A proline in a loop of the target, the Activator of Hsp90 ATPase homologue 1/2-like C-terminal domain-containing protein from Actinomycetes, sat cupped by the side chains of a nanobody. All structures and binding effects described here were computed, and none was measured.

Target sequence: MIMSVPEASQDRIEREIHIDAPIERVFRLVSEPGWFIGDGDPGKTTTTREGDVFVVEFPPYGRFPILPVKSDAPHHVSFRGGDDPARPLVEGTSTLVEFFLSERDGGTLLRVVESGFAAMYPSAERRASALEGNIEGWEMQLAFAKRDAEGGRGE

Starting nanobody: QVQLVESGGGLVQAGGSLRLSCAASGFTSDIDIMAWFRRAPGKEREFVAAINLDTGSTFYTDSVKGRFTISRDHAKNTVSLQMNSLRPEDTAVYYCAAAPDRYRTKPELDYWGQGTRVTVSA

Folding the sequences together gives this model.
Amino acid sequence: MIMSVPEASQDRIEREIHIDAPIERVFRLVSEPGWFIGDGDPGKTTTTREGDVFVVEFPPYGRFPILPVKSDAPHHVSFRGGDDPARPLVEGTSTLVEFFLSERDGGTLLRVVESGFAAMYPSAERRASALEGNIEGWEMQLAFAKRDAEGGRGE
Amino acid sequence: QVQLVESGGGLVQAGGSLRLSCAASGFTSDIDIMAWFRRAPGKEREFVAAINLDTGSTFYTDSVKGRFTISRDHAKNTVSLQMNSLRPEDTAVYYCAAAPDRYRTKPELDYWGQGTRVTVSA
């Protein structure tokens, strides 16, 4: 019998990293709207604010609207992220990005959960591509956060 | 196979104009981003201009704003860079780059052309 099982990861990405830095420093870093957009060099992006929305411009890749949703210092912060500033940041045109922080082994366990890919990418092919690309992207961005927090950034 | 082919480079006097073209072929999906970069002698490659082929949004580095225009040609997956009021500092090899998808967290351009040389004489 062949069973087709819906993959739980078709809607979400979950990644984590251990950072040898205090939770308060890590929280300050990941609570900046759009910190996860870029190549690890903050000089490559420009952020502007329009009302409650932050637009991160990162040439040549795009302008990425970010809406803060919740902040519960120092353990949780979340944003909605889109890919077109002309569109509202709701389900179907954005994903929910959540950062969870806890103290662990004298440092910080940082976990990201990004969800809403099923509604934003109804085409299975486009969705699989978005999931794969953003998984690789989160691995990069979490490594940048670790480098920055452990290097004393945000002192 | 995926190819990006630049054309339109050459020698021009300061104050003149050139039009570069980049044609993309061999892609199995639509292209989201096409961009121009340049490398001047002894310098690092730098961003010049980009266009999102889905939304029509454009980006320019500050030194070319008002002088250069990136646009989509009516030929599929082809973009142009109209370069006006050229200066000796614009002398460089100009490269076309493309990505079929873009991701907020992964800043990569997957495909690059061989480049076309632009020389601006004083």
């Amino acid at each position: 019998m062949i069973m087709s099982v819906p993959e739980a990861s078709q809607d979400r990405i979950e990644r984590e990293i251990h950072i040898d830095a205090p939770i308060e420093r890590v929280f300050r870093l990941v609570s900046e709207p759009g910190w996860f957009i870029g190549d690890g060099d903050p000089g490559k992006t420009t952020t502007t604010r329009e009302g409650d929305v932050f637009v991160v411009e990162f040439p040549p890749y795009g302008r990425f609207p970010i809406l803060p949703v919740k902040s519960d210092a120092p353990h949780h912060v979340s944003f909605r992220g889109g890919d077109d500033p002309a569109r509202p940041l709701v389900e179907g045109t954005s994903t929910l990005v959540e950062f969870f922080l806890s103290e662990r082994d004298g440092g910080t366990l940082l976990r990201v959960v990004e969800s809403g890919f099923a509604a934003m990418y109804p085409s299975a092919e486009r969705r699989a591509s978005a999931l794969e690309g953003n998984i690789e992207g989160w691995e990069m961005q979490l490594a940048f956060a670790k480098r920055d927090a452990e290097g004393g950034r945000g002192e | 196979q995926v190819q990006l082919v630049e054309s339109g480079g050459g020698l021009v006097q300061a104050g003149g104009s050139l039009r570069l073209s980049c044609a993309a072929s061999g892609f199995t999906s639509d292209i989201d981003i096409m961009a121009w970069f340049r490398r001047a002698p002894g310098k690092e490659r730098e961003f010049v201009a980009a266009i999102n082929l889905d939304t029509g949004s454009t980006f320019y580095t500050d030194s070319v704003k008002g002088r250069f225009t990136i646009s989509r040609d009516h030929a599929k997956n082809t973009v142009s860079l109209q370069m006006n009021s050229l200066r000796p500092e614009d002398t460089a090899v100009y490269y076309c780059a493309a990505a079929p998808d873009r991701y907020r967290t992964k800043p990569e351009l997957d495909y690059w052309g061989q480049g076309t040389r632009v020389t601006v004489s004083a």

Numbering runs sequentially along each chain and follows no antibody scheme. That proline, target P60, lay against binder I33, A35, F37, F47 and A50, while the binder's CDR3 reached across target Y61 to a helical face running from R126 to Q141. Each step edited the template, meaning the best design so far.

The first step was F59Q+R102I. In CDR2, F59 had rested on target E57, P59, G62 and R63; in CDR3, R102 had hydrogen-bonded to the target backbone at Y61 and D83. Next to the template, the variant was predicted to bind better, and both edits were kept. Q59 hydrogen-bonded to the backbone of target G62, and I102 lay against target Y61 and F64. An amide suits exposed backbone and an aliphatic chain suits aromatic rings, so either edit may have helped.

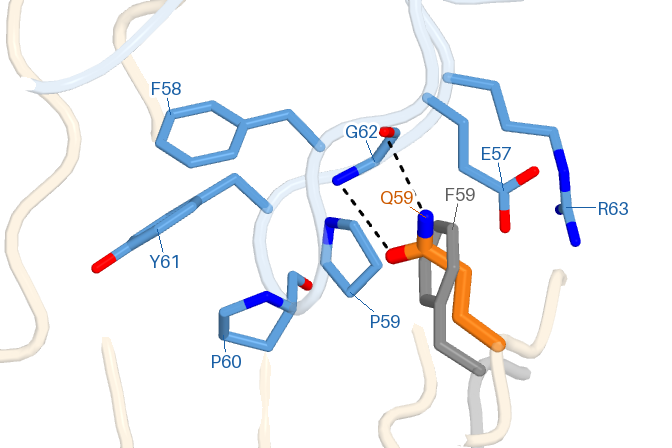
F59Q beside target E57, P59, G62 and R63, with the old side chain gray, the new one orange and target residues blue. Only one of the repeated predictions is pictured each time, with dashes for its possible hydrogen bonds; the description keeps to bonds found in a majority of the models.

D101I+L109N altered CDR3, where D101 had hydrogen-bonded to target S129 and L109 had covered target P60 and Y61. Introducing the pair brought a steep decline in predicted binding, and the template stood. I101 only grazed target Y61, and N109 found no lasting contact. Uncovering the proline and tyrosine rings was a plausible cost.

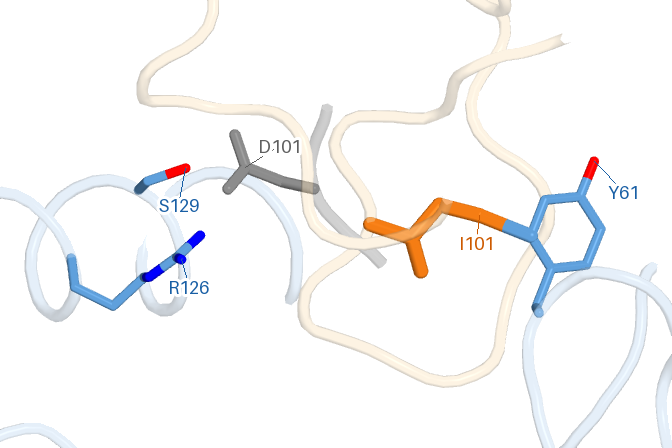
D101I with target Y61, R126 and S129.

A35G+L109A changed two neighbors of target P60: A35 in CDR1, and L109, which also met target Y61. Within the binder, the change sharply decreased computed affinity and was dropped. No reliable bound arrangement emerged, so new contacts could not be read. Shortening both side chains may have hollowed out the cup around the proline.

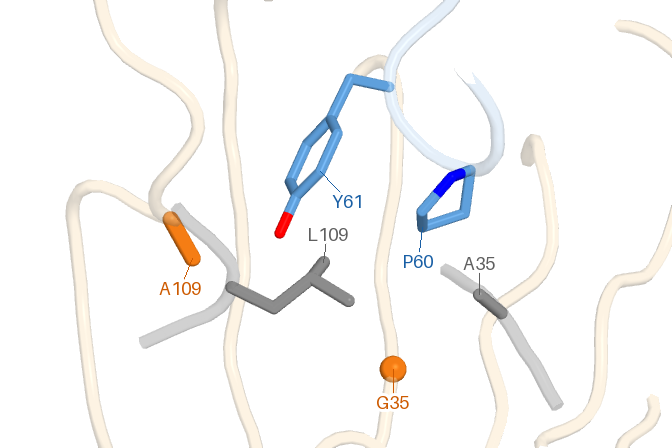
A35G+L109A around target P60 and Y61.

In T58V+I102V, the backbone of CDR2's T58 had hydrogen-bonded to target R63, and I102 had touched target Y61 and F64. The bottom line was that predicted binding was unaffected, so the template stayed. V58 made no stable contact and V102 reached only Y61, suggesting some tolerance at both positions.

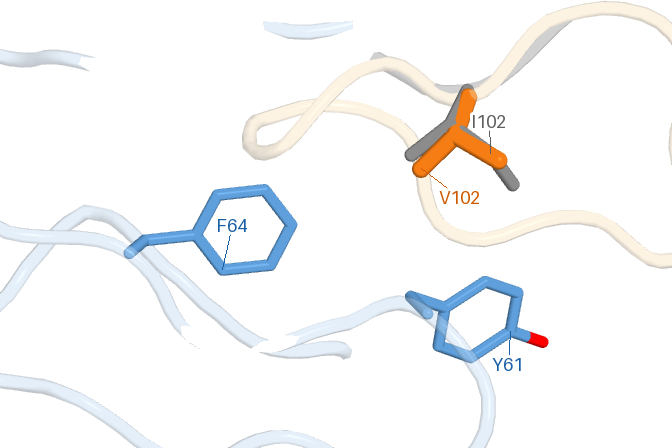
I102V next to target Y61 and F64.

Y103F+K106S faced the target's helix, where Y103 had lain along S129, A130 and G133, hydrogen-bonding to S129, and K106 had formed a salt bridge with E136. The variant was expected to keep the template's affinity and was not adopted. F103 still lined the helix, while S106 merely brushed it. The tyrosine hydroxyl and the salt bridge both appeared dispensable.

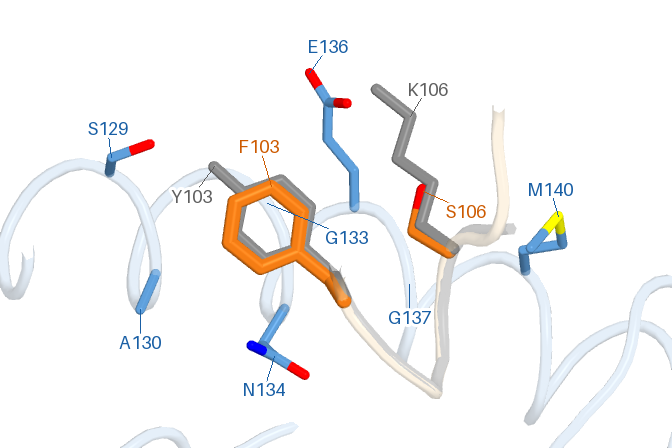
Y103F+K106S along target S129, A130, G133 and E136.

Next came R104Y+L109F. R104 had reached into a target pocket lined by I37, F64 and G81, hydrogen-bonding to T95 and pairing with E114; L109 had sat on target P60 and Y61. Compared with the template, the variant bound worse in the model and was set aside. Y104 hydrogen-bonded to T95 and E114, and F109 kept the leucine's partners, but binder P107 left target G38. The lost charge pair or the added bulk could have been responsible.

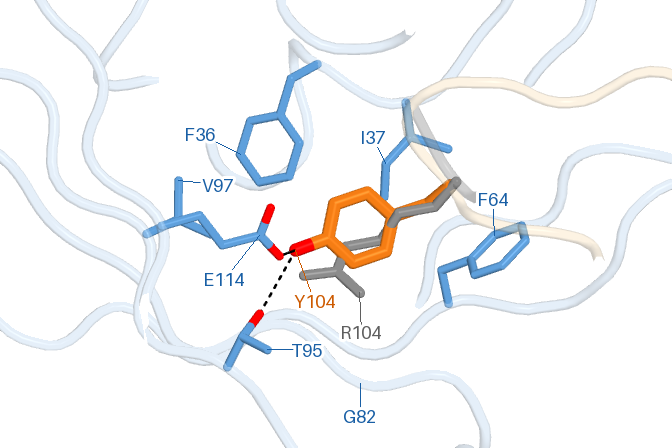
R104Y among target F36, I37, F64, T95 and E114.

S57W+E108M replaced residues that had only skimmed the target, S57 at R63 and E108 at Y61. Making these edits gave a decline in predicted binding, and neither was kept. W57 leaned on target G62 and R63, while M108 stayed marginal. Binder T58 and Q59 lost their hydrogen bonds to that strand, so the large indole may have crowded CDR2.

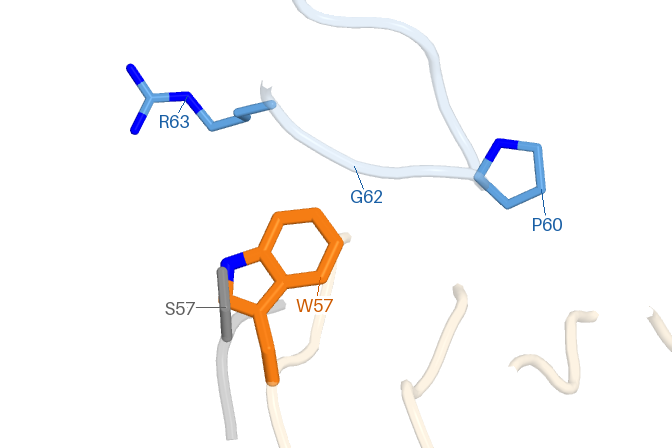
S57W near target P60, G62 and R63.

D32E+T58L involved two target arginines: CDR1's D32 had formed a salt bridge with R126, and T58 had bonded to R63. The change did not alter computed affinity, and the template was retained. E32 hardly reached R126, though binder D101 now lay against it, perhaps compensating. L58 preserved the bond to R63, which came from the backbone and needed no threonine.

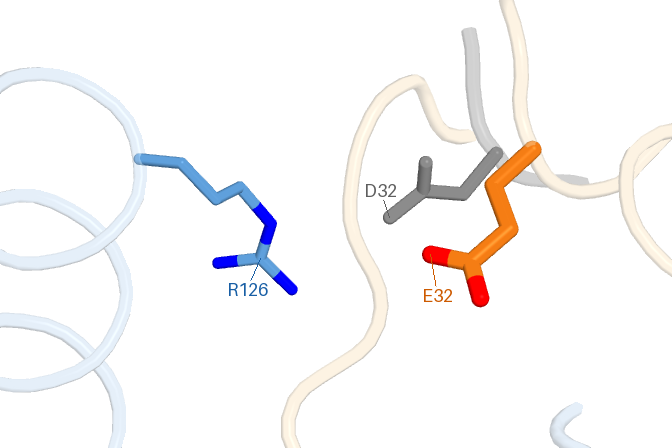
D32E beside target R126.

In I33W+T105L, I33 had lightly touched target P60 and Y61, while T105 had nestled against target G137 and W138, hydrogen-bonding to N134 and Q141. The upshot was much poorer predicted binding, and the pair was discarded. W33 met target G62 and L105 reached target F36, but the nanobody shifted, losing polar links to target R63, R126 and S129. One or both replacements were probably too large for the original fit.

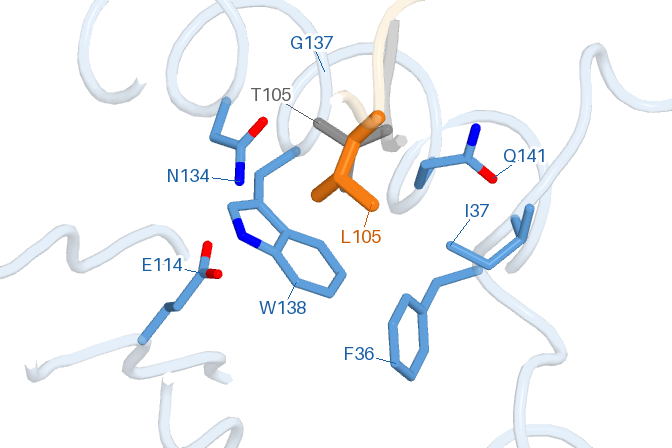
T105L among target F36, N134, G137, W138 and Q141.

L53S+L109F paired a CDR2 leucine that had no regular target partner with the leucine over target P60 and Y61. The variant was predicted to lose affinity and went no further. S53 stayed out of contact. F109 met both rings, but binder F37 lost target P60, and binder P107 again left target G38. Both variants carrying F109 had now fared worse, which suggested crowding, although neither isolated it.

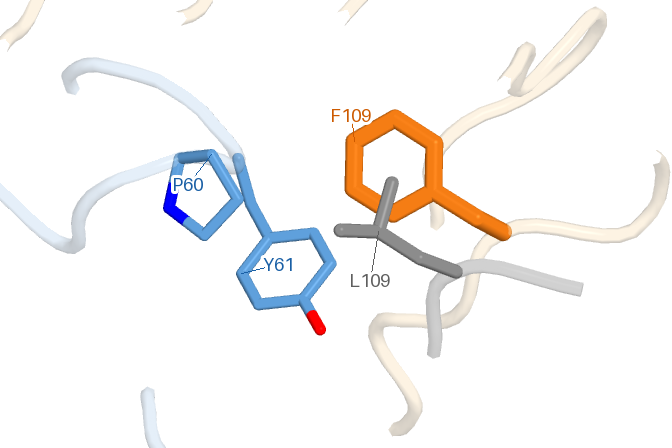
L109F over target P60 and Y61.

D101F+R104G replaced the aspartate bonded to target S129 and the arginine in the pocket at target T95 and E114. Set against the template, this variant bound better in the prediction and took its place. F101 lay on target R126 and S129, while G104 made a backbone hydrogen bond with the backbone of target G38. New packing on the helix may have outweighed the vacated pocket, or glycine may have let the loop settle differently.

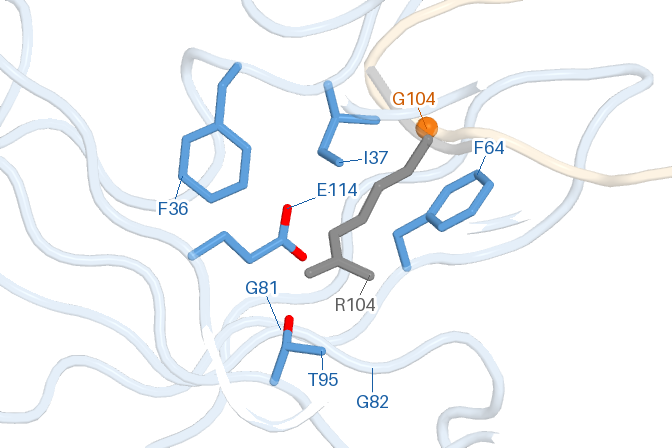
R104G with target I37, F64, G81, T95 and E114.

Y103R+P107Q followed. Y103 had lain on target S129 and G133, and P107 among target G38, D39, F58 and Y61. Introducing them produced a large decline in modelled binding, so the template held. R103 swung into the vacant pocket to meet target T95 and E114, while Q107 kept only the aromatic partners. Pulling residue 103 from its seat, or giving up proline's rigidity, may have distorted CDR3.

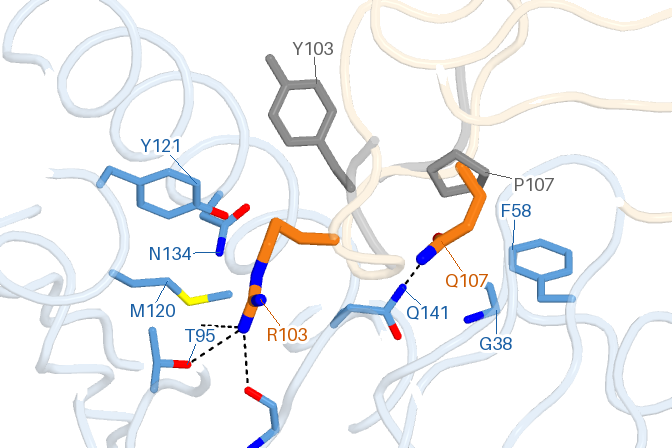
Y103R+P107Q with target G38, F58, G81, T95 and M120.

In F101I+G104R, F101 had rested on target R126 and S129, and G104 had bonded to target G38. The change increased the binder's predicted affinity and was carried forward. I101 touched target Y121, R126, S129 and A130, and R104 regained its pocket bonds. This template differed from the one made in the first step only by D101I, so a hydrophobic residue evidently suited 101 better than aspartate. It also differed from the second step's variant only at 109, implicating L109N in that decline.

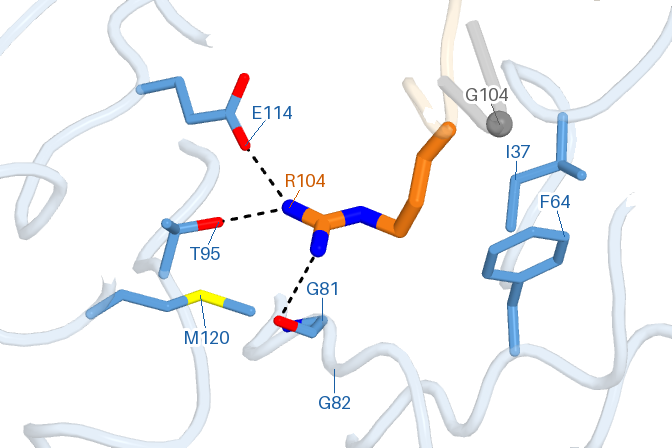
G104R among target F64, G81, T95 and E114.

D32Q+R104N edited two salt-bridging residues, D32 opposite target R126 and R104 opposite target E114. The verdict was far poorer predicted binding, and the template remained. Q32 scarcely met R126, and N104 touched only target F64. Losing both charge pairs probably mattered, though earlier variants had managed without one or the other; asparagine also lacked glycine's backbone bond to target G38.

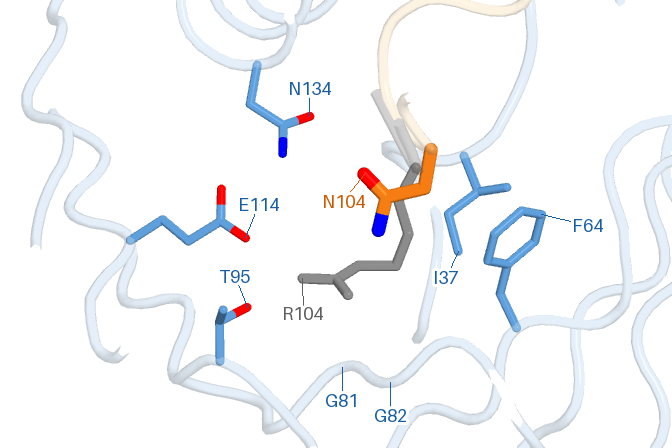
R104N with target F64, T95 and E114.

S29E+S57D changed a CDR1 serine at the fringe of target R126 and a CDR2 serine hydrogen-bonded to target R63. The variant was expected to match the template's affinity and was not taken up. D57 formed a salt bridge with R63, but E29 landed beside the like charge of target E125. Attraction and repulsion may have cancelled.

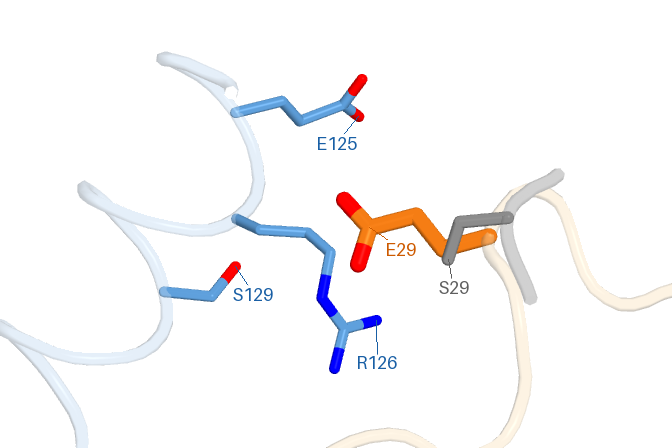
S29E near target E125, R126 and S129.

In I33L+I101F, I33 had made only glancing contact with target P60 and Y61, while I101 had covered target Y121, R126, S129 and A130. Next to the template, the variant was predicted to bind better, and it became the template. L33 settled against both rings, F101 kept the isoleucine's partners, and binder R104 added hydrogen bonds to target G82 and N134. A snugger nonpolar fit at either edited position could explain the gain.

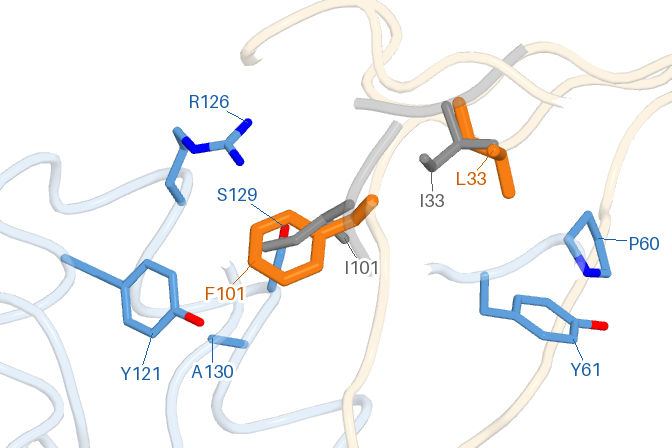
I33L+I101F with target P60, Y61, Y121, R126, S129 and A130.

That design, carrying I33L+F59Q+D101F+R102I relative to the start, was the best overall and was predicted to bind far better than the starting nanobody.

Final sequence: QVQLVESGGGLVQAGGSLRLSCAASGFTSDIDLMAWFRRAPGKEREFVAAINLDTGSTQYTDSVKGRFTISRDHAKNTVSLQMNSLRPEDTAVYYCAAAPFIYRTKPELDYWGQGTRVTVSA

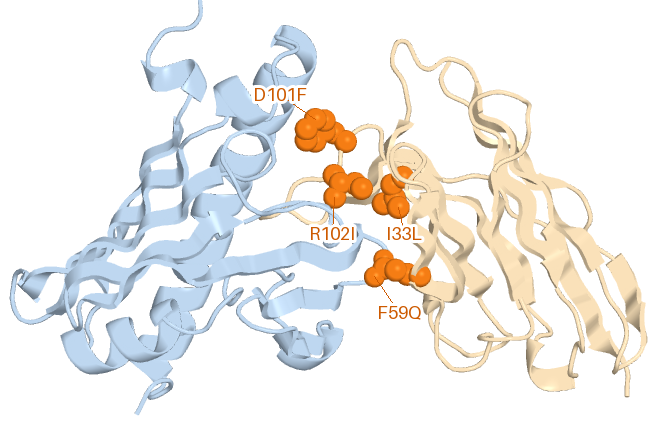
The final complex, with the target pale blue, the binder pale orange and side chains that differ from the start as orange spheres.

Against this target, the predictions favored a close-fitting nonpolar cup around target P60 and Y61, built from binder L33, F37, F47 and A50, with A35 and L109 left intact. They also favored a hydrophobic residue at binder 101 against the helix, an aliphatic one at 102 by target Y61, and glutamine at 59 beside the backbone of target G62. In the best designs, binder R104 filled the pocket at target T95 and E114, although glycine was workable alongside F101. An aromatic ring at 103, the small polar T105 and the rigid P107 completed the CDR3 surface.

Binder positions 58 and 106 looked tolerant, and added acidic residues at 29 and 57 brought no net predicted gain. The clearest thing to avoid was polar asparagine at 109. Judging from paired edits, the predictions also disfavored shrinking or enlarging that leucine, adding bulk at 33, 57 or 105, replacing Y103 and P107 with long polar residues, and neutralizing D32 and R104 together.